Scientist: The target is a gamma-glutamylcyclotransferase AIG2-like domain-containing protein from Paenibacillaceae: MIRAVHVFVYGSLLPGECNHGIAAPWVLDARPGEVRGRLVDCGAWPALVRGEDALAGRVRGMWLTVRPEALAALDELEDFIGPESPNEYERIWVRDASGQPLEGWAYVWPDARGLPYMTETYWPDRQNKR

The starting antibody Fv, numbered sequentially along each chain, is: VH: QVQLQESGPGLVKPSETLSLTCTVSGFSIDTHFYHWVRQAPGKGLEWLGVILNPEFAEYNTPFTSRLTISVDTSKNQFSLKLSSVTAADTAVYYCARERGRVPYHWGQGTLVTVSS VL: EIVLTQSPDFQSVTPKEKVTITCRASQSVRLSLHWYQQKPDQSPKLLIKHASTLESGIPSRFSGSGSGTDFTLTINSLEAEDAATYYCQQNNGLPATFGQGTKLEIK

Here is the predicted structure of the unmutated complex.
């Protein structure tokens, strides 16, 4: 029996981006999706902000269906220690915002840390300005 | 607990190839980024490159023609080869494993001296 | 290549004093600026990641601030064991680079 979980990725973990290889050994399926929130530009990677002021926005990304073992590697990448811990990213449960019956994990910030929100809603578009 | 240990010859002759291995304990190496960083005696830290798997390695620009980083998942090791060394390559060499997108777990370092 | 310039290069300090070390990037690194401590004959130790996030197990007297090009590491009430060399490091762009280091010694 193959156990699986869904993880929404939107930045450096996207297929074709620099950190995808961390998840790739565990990926069973990948499909496009959206979640509510906005992006901030951290440099080589983004953060998905899902605080009250960001929830009207939408962010495009990919739902990865992964074996549960992937979560340990992703937690280390995102520096999520656990609930109520001093985490860099929080791992929370989110629902797809595009009408798909998908839900699962995402790594997010609770606030923008004083950074401006990106106008782009899809991290790869940061290089091509729309 | 993650442990990293550098190993290799402490003395290398000029023009030859410096070869080092980092052995990682307790975890598979094919799901994390591993770095090589060096430090010349009395000097600062210099990033050399990073590897995730055989298909993904990146090198600092001055080293692209003479540095190779490789991984052997069966031995849970990754390696550095630096060709055509000179005295300027004398340094302590560190391997490091990423956590939170930054080098976090460091080996103790190994001194390599380039001398005739 | 992104050049990181630290200030000062060296400082002799008295215990209990507040110490401020700066790091300036030649171009914006957003929040991708990290601080390491290195004691003699030891490996670097991560103190602060992503400009201001204190690493687990690091004393709260250490703090970081800044974004973009100007960053500060603060030691608020110096302890004797804080005598070390401190490096900033960026990984916003490849190659990753380090500052030249700031050595703190106890008076």
């Amino acid at each position: 029996m193959i156990r699986a979980v869904h993880v929404f990725v939107y930045g450096s973990l996207l297929p074709g981006e620099c950190n995808h290889g961390i998840a790739a050994p565990w990926v069973l399926d990948a499909r496009p999706g959206e979640v509510r929130g906005r992006l901030v530009d951290c440099g080589a990677w983004p953060a998905l902000v899902r605080g009250e002021d960001a929830l009207a926005g939408r962010v495009r990304g990919m739902w990865l269906t992964v074996r549960p073992e992937a979560l340990a590697a992703l937690d280390e990448l995102e520096d999520f220690i656990g609930p109520e811990s001093p985490n860099e990213y929080e791992r929370i449960w989110v629902r797809d915002a595009s009408g798909q019956p998908l839900e699962g994990w995402a790594y997010v910030w609770p606030d923008a840390r004083g950074l401006p929100y990106m106008t782009e809603t899809y991290w790869p578009d940061r290089q091509n300005k729309r | 607990q993650v442990q990293l240990q550098e190993s290799g010859p402490g003395l290398v002759k000029p023009s030859e190839t410096l070869s080092l291995t980092c052995t990682v304990s307790g975890f598979s190496i094919d799901t994390h980024f591993y770095h090589w960083v060096r430090q010349a005696p009395g000097k600062g830290l210099e990033w050399l490159g990073v590897i995730l798997n055989p298909e993904f390695a990146e090198y600092n620009t001055p080293f692209t023609s003479r540095l190779t980083i490789s991984v052997d998942t069966s031995k849970n090791q990754f390696s550095l080869k630096l060709s055509s060394v000179t005295a300027a390559d004398t340094a302590v060499y560190y391997c490091a494993r990423e956590r939170g997108r930054v080098p976090y777990h460091w080996g103790q370092g190994t001194l390599v001296t380039v001398s005739s | 290549e992104i050049v990181l310039t630290q200030s000062p290069d060296f400082q002799s300090v008295t215990p209990k004093e507040k110490v401020t070390i700066t790091c300036r990037a030649s171009q914006s690194v957003r929040l991708s600026l990290h601080w390491y401590q290195q004691k003699p004959d030891q490996s670097p130790k991560l103190l602060i990641k992503h400009a201001s996030t204190l690493e687990s197990g690091i004393p709260s007297r250490f703090s970081g601030s800044g974004s973009g090009t100007d960053f500060t590491l603060t030691i608020n009430s110096l302890e004797a064991e804080d005598a070390a060399t401190y490096y900033c490091q960026q990984n916003n762009g490849l190659p990753a680079t380090f500052g030249q280091g700031t050595k703190l010694e106890i008076k």

Colleague: Every structure and outcome here reflects a model's prediction rather than a laboratory measurement.

Scientist: With H: and L: marking the antibody chains and target residues unprefixed, what do H:p.Gly100Leu in CDR-H3 and L:p.His50Arg in CDR-L2 do?

Colleague: They are predicted to weaken binding greatly. Originally, H:Gly100 forms a backbone hydrogen bond with Glu76, while L:His50 contacts Trp45 and hydrogen-bonds to Glu88. The variant cannot be placed reliably; either larger side chain might crowd the interface.

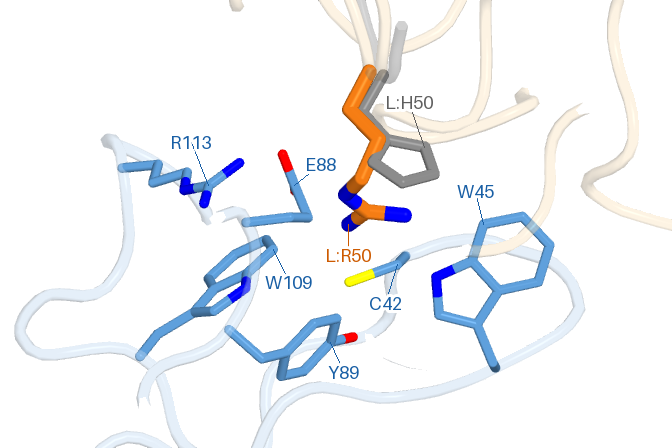
L:p.His50Arg near Trp45 and Glu88, with the old side chain gray, the new orange and target residues blue. Dashes in these pictures mark polar contacts in a single prediction; only those that persist from model to model count as bonds in the text.

Scientist: What about H:p.Arg97Trp in CDR-H3?

Colleague: Predicted affinity decreases sharply, and no dependable pose emerges. Arginine forms a salt bridge with Glu76, which a bulky, neutral ring presumably cannot make up for.

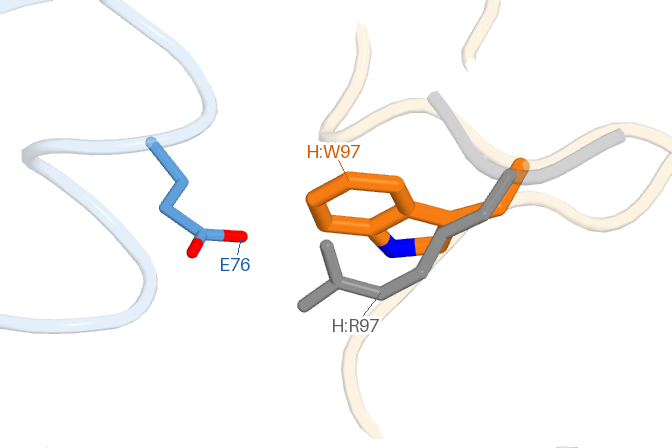
H:p.Arg97Trp beside Glu76.

Scientist: And H:p.His32Met in CDR-H1 with L:p.Thr53Leu in CDR-L2?

Colleague: This step is expected to enhance affinity and becomes the baseline. H:Met32 trades a hydrogen bond to Glu76 for packing against Ile22, Glu76 and Leu77. L:Leu53 likewise rests against Glu88 instead of hydrogen-bonding to it, and H:Arg99 gains a salt bridge to Glu76. Nonpolar packing may suit these spots, though the two contributions cannot be separated.

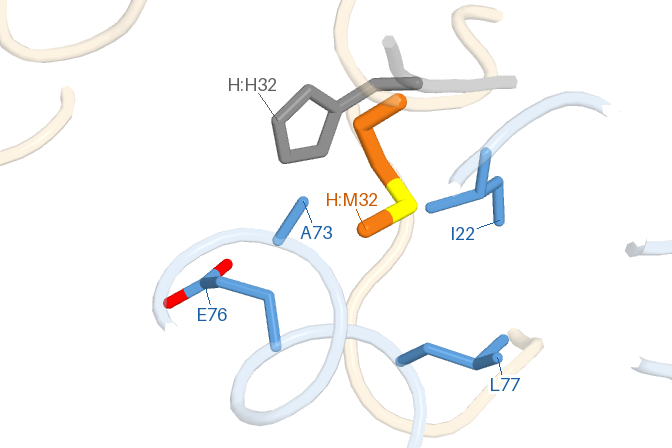
H:p.His32Met among Ile22, Ala73, Glu76 and Leu77.

Scientist: What follows from H:p.Val102Ser in CDR-H3 with the reversion L:p.Leu53Thr?

Colleague: Predicted affinity decreases greatly, leaving the pose uncertain. In the baseline, L:Leu53 lies against Glu88, while H:Val102 has no consistent target contact. Since the starting design accommodates L:Thr53, I suspect the valine supports its loop's shape.

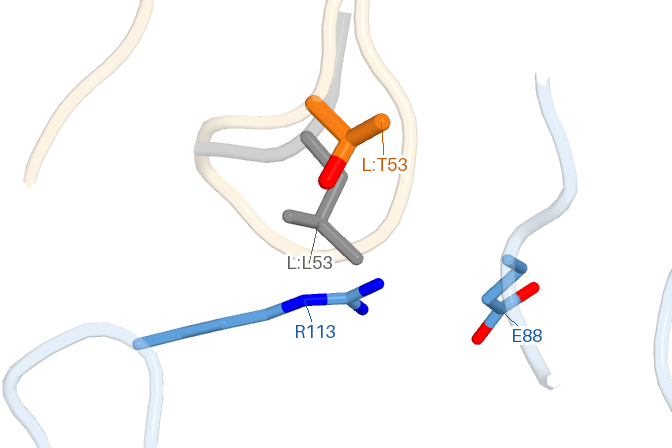
L:p.Leu53Thr near Glu88 and Arg113.

Scientist: How about H:p.Pro54Ala in CDR-H2, H:p.Glu98Gln in CDR-H3 and L:p.Asn92Ser in CDR-L3?

Colleague: Together they are expected to reduce affinity. Neither heavy-chain position steadily contacts the target, before or after, and L:Ser92, like the asparagine, only grazes the Gly43 loop. However, H:Arg99 loses its Glu76 salt bridge and Asp79 packing, suggesting an indirect cost.

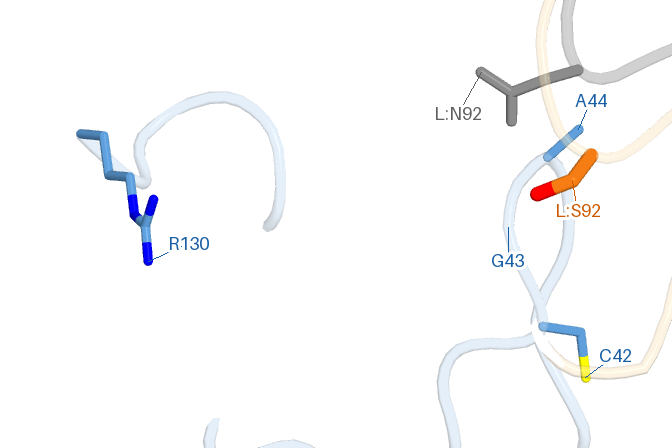
L:p.Asn92Ser near Cys42, Gly43 and Ala44.

Scientist: And L:p.Asn92Ser with H:p.Asp30Ser and H:p.Phe33Asn in CDR-H1?

Colleague: That combination is predicted to strengthen binding, and all three carry forward. H:Asn33 hydrogen-bonds to Asn19, replacing phenylalanine's packing on Ile22. L:Ser92 makes a backbone-to-backbone hydrogen bond with Ala44, and H:Ser30 brushes Gly21 and Pro25. The new polar contacts may outweigh the lost packing, but no single mutation can claim the credit.

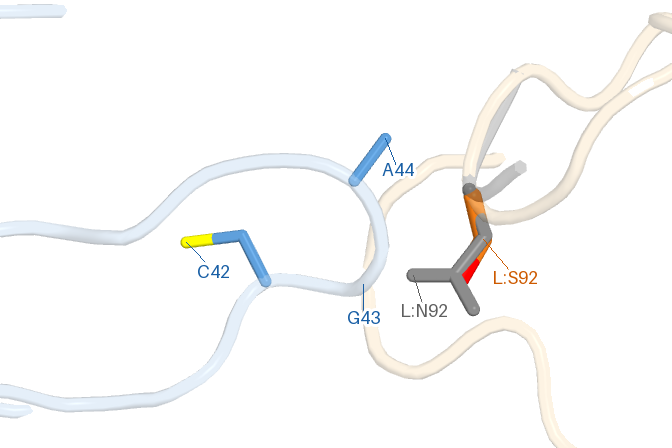
L:p.Asn92Ser alongside Cys42, Gly43 and Ala44.

Scientist: What does H:p.Gly100Asp do alone?

Colleague: It is expected to reduce affinity greatly, with no reliable placement. Glycine brings its backbone against Glu76 in an acidic patch. Aspartate could be repelled there, and the earlier leucine variant is consistent with space being tight too.

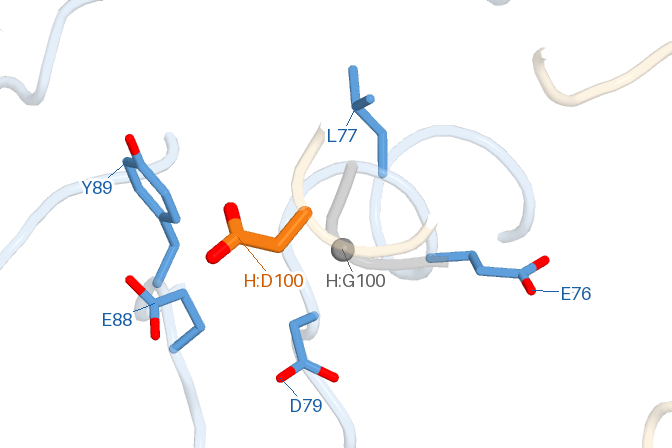
H:p.Gly100Asp near Glu76, Asp79 and Glu88.

Scientist: What about H:p.Ser30Trp, with L:p.Ser32Gln in CDR-L1 and L:p.Asn91Trp in CDR-L3?

Colleague: Predicted affinity decreases. L:Gln32 still meets Trp45 but loses serine's hydrogen bond to the Cys42 backbone. L:Trp91 only skims Trp45, where asparagine packs, and H:Trp30 hardly reaches Gly21. The added bulk apparently buys little contact.

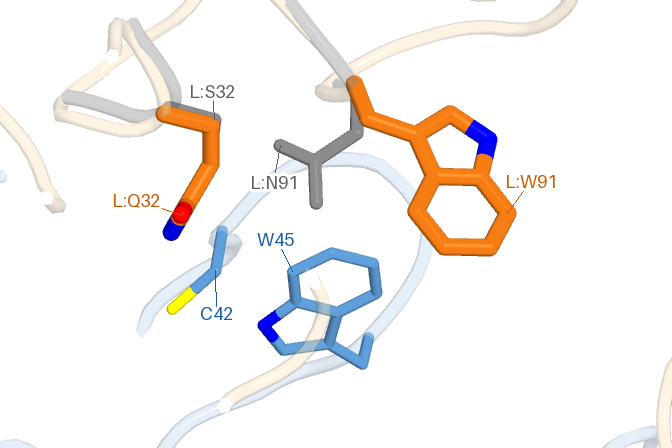
L:p.Ser32Gln and L:p.Asn91Trp beside Cys42 and Trp45.

Scientist: And H:p.Pro54Leu?

Colleague: It is predicted to weaken binding. Only a faint contact with Gly21 disappears, which explains little. Proline's rigidity may shape CDR-H2, which would also fit the step containing alanine here.

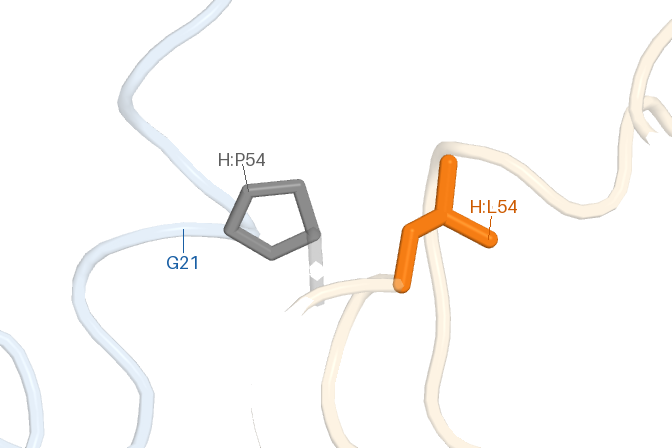
H:p.Pro54Leu near Gly21.

Scientist: How do H:p.Thr31Ser, H:p.Asn53Ile and H:p.Arg99Glu fare, one in each heavy-chain CDR?

Colleague: Predicted affinity decreases steeply. H:Arg99 forms salt bridges with Glu76 and Asp79; glutamate forfeits both and puts negative charge beside Glu76. That seems the likeliest cause, since H:Ile53 keeps the Gly21 packing and H:Ser31 loses only a light touch on Trp26.

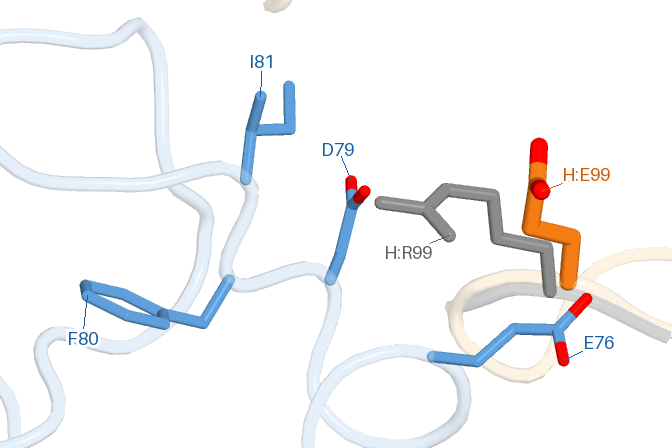
H:p.Arg99Glu near Glu76 and Asp79.

Scientist: What about H:p.Asn33Leu, with H:p.Arg101Met in CDR-H3 and L:p.Arg30Lys in CDR-L1?

Colleague: They are predicted to weaken binding severely, leaving no trustworthy pose. In the baseline, H:Arg101 pairs with Glu78, hydrogen-bonds to Ser12 and lies against Trp45 and Leu77, while L:Arg30 pairs with Asp41. Lysine keeps its position's charge, but methionine does not, and leucine cannot supply the side-chain hydrogen bond to Asn19. Several losses may add up.

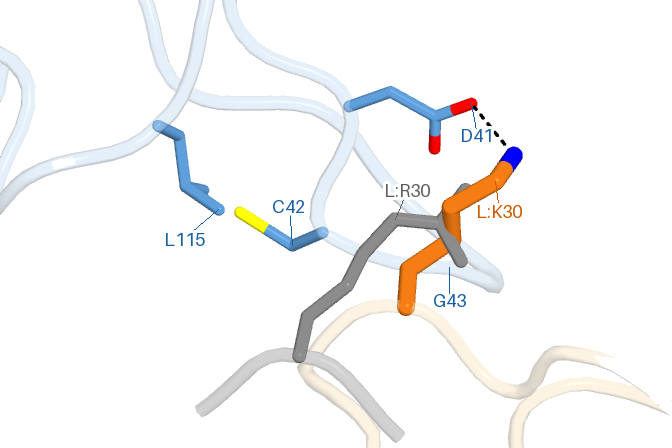
L:p.Arg30Lys near Asp41, Cys42, Gly43 and Leu115.

Scientist: And H:p.Leu52Phe in CDR-H2?

Colleague: Predicted affinity increases, making this the baseline. Leucine only grazes Cys18 and Asn19, whereas phenylalanine settles against Cys18. Its longer, flat side chain probably closes a gap beside that target loop.

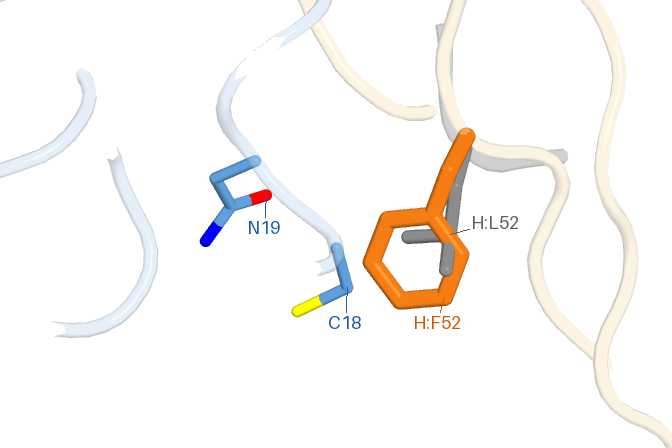
H:p.Leu52Phe beside Cys18 and Asn19.

Scientist: What does L:p.Ser32Ile do?

Colleague: Predicted affinity is essentially unchanged, so serine stays. Isoleucine keeps the Trp45 contact and adds packing against Cys42, while H:Gly100 gains a backbone hydrogen bond with Leu77. These extra contacts bring no evident benefit.

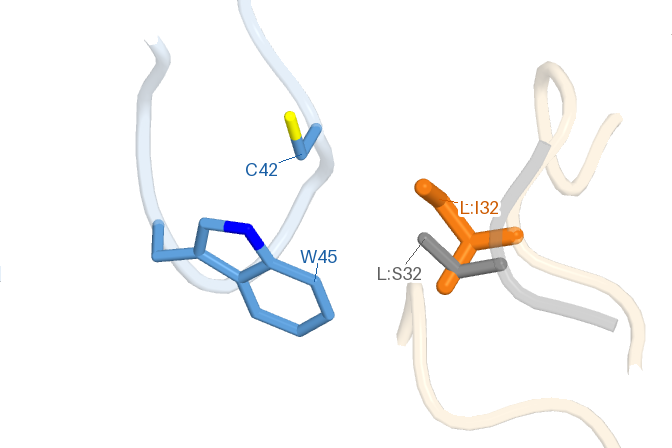
L:p.Ser32Ile beside Cys42 and Trp45.

Scientist: How about H:p.Thr31Ile, L:p.Arg30Ile and L:p.Leu53Ala?

Colleague: This step is expected to reduce affinity greatly. H:Ile31 gains packing against Trp26 and Ala73, but L:Ile30 loses the salt bridge and hydrogen bond to Asp41, and L:Ala53 no longer reaches Glu88. Those losses, with others along the light chain, plausibly dominate.

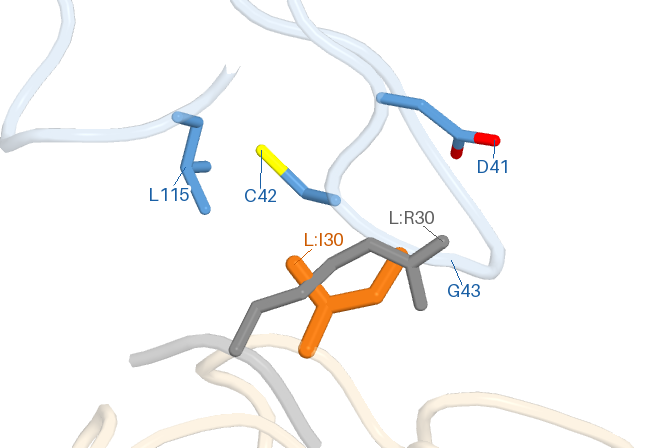
L:p.Arg30Ile near Asp41, Cys42, Gly43 and Leu115.

Scientist: And H:p.Thr31Gly with L:p.His50Trp?

Colleague: The pair is predicted to weaken binding sharply. L:Trp50 keeps the Glu88 hydrogen bond and adds packing against Trp45 and Trp109, while L:Ser32 loses Trp45 and H:Gly31 no longer brushes Trp26. The contacts hardly explain so large a drop; crowding by tryptophan or a looser CDR-H1 might.

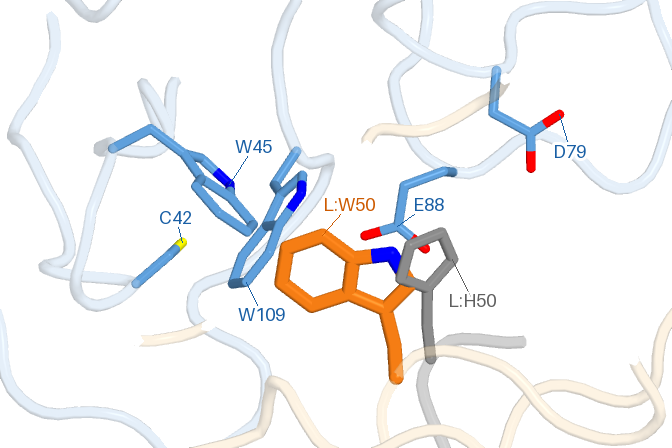
L:p.His50Trp among Trp45, Glu88 and Trp109.

Scientist: What comes of H:p.Ser30Pro, H:p.Thr31Leu and L:p.Ser32Leu?

Colleague: Predicted affinity decreases greatly. H:Pro30 loses a faint Gly21 contact, and H:Leu31 remains peripheral. L:Leu32 adds packing against Cys42, but L:Ser92 loses a hydrogen bond to that residue's backbone. Other contacts appear elsewhere, so the cause is unclear, though CDR-H1 may be strained.

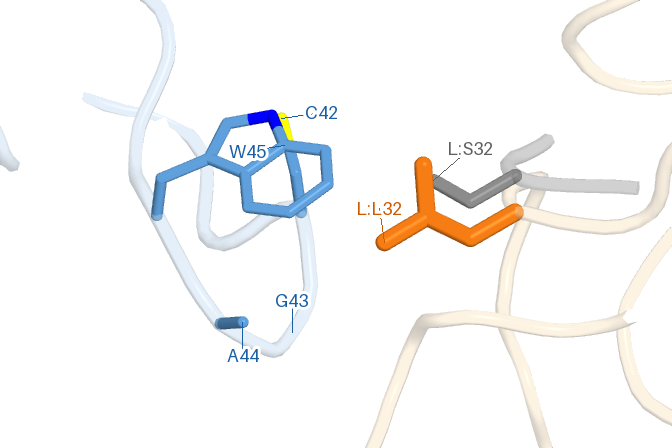
L:p.Ser32Leu near Cys42 and Trp45.

Scientist: And H:p.Asn33Ser?

Colleague: It is expected to reduce affinity sharply. Asparagine's hydrogen bond to Asn19 gives way to a glancing contact. Serine is also polar but probably too short, so reach seems to matter along with chemistry.

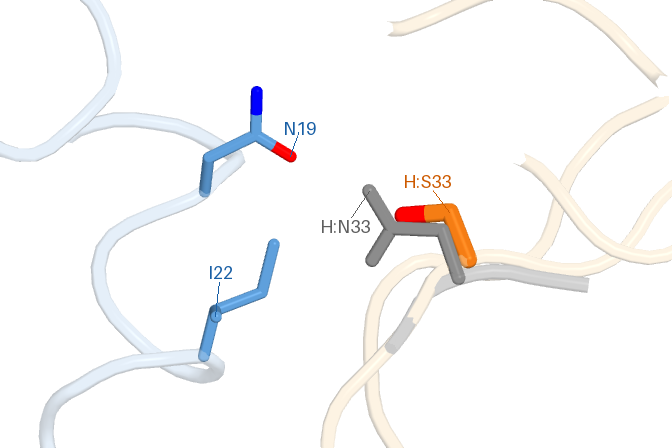
H:p.Asn33Ser near Asn19 and Ile22.

Scientist: Which design comes out best overall?

Colleague: The one carrying H:p.Asp30Ser, H:p.His32Met, H:p.Phe33Asn, H:p.Leu52Phe, L:p.Thr53Leu and L:p.Asn92Ser, with predicted affinity far above the starting design's: VH: QVQLQESGPGLVKPSETLSLTCTVSGFSISTMNYHWVRQAPGKGLEWLGVIFNPEFAEYNTPFTSRLTISVDTSKNQFSLKLSSVTAADTAVYYCARERGRVPYHWGQGTLVTVSS VL: EIVLTQSPDFQSVTPKEKVTITCRASQSVRLSLHWYQQKPDQSPKLLIKHASLLESGIPSRFSGSGSGTDFTLTINSLEAEDAATYYCQQNSGLPATFGQGTKLEIK

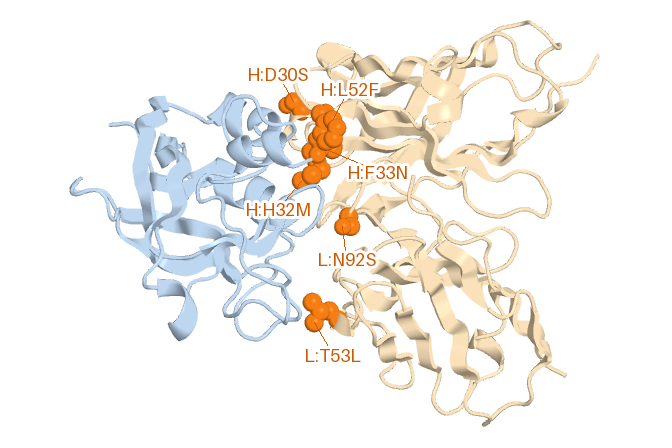
The final complex, with the target pale blue, the binder pale orange and side chains that differ from the start as orange spheres.

Scientist: So what does this target want from a binder?

Colleague: The predictions favor positive charge facing its acidic residues: H:Arg97, H:Arg99 and H:Arg101 against Glu76, Asp79 and Glu78, respectively, framework L:Lys49 against Asp79, and L:Arg30 against Asp41. Around these, they favor hydrogen bonds from H:Asn33 to Asn19, L:His50 to Glu88, L:Ser92 to the Cys42 and Ala44 backbone, and tiny H:Gly100 to the Glu76 backbone. Packing comes from aromatic H:Phe52 on Cys18 and from nonpolar H:Met32 and L:Leu53, which are favored as a pair.

They disfavor removing or reversing those charges, adding a side chain at H:Gly100, shortening H:Asn33 or replacing H:Pro54. H:Thr31 and H:Val102 also seem worth keeping, although neither is mutated alone. Extra bulk or extra contacts do not by themselves raise predicted affinity.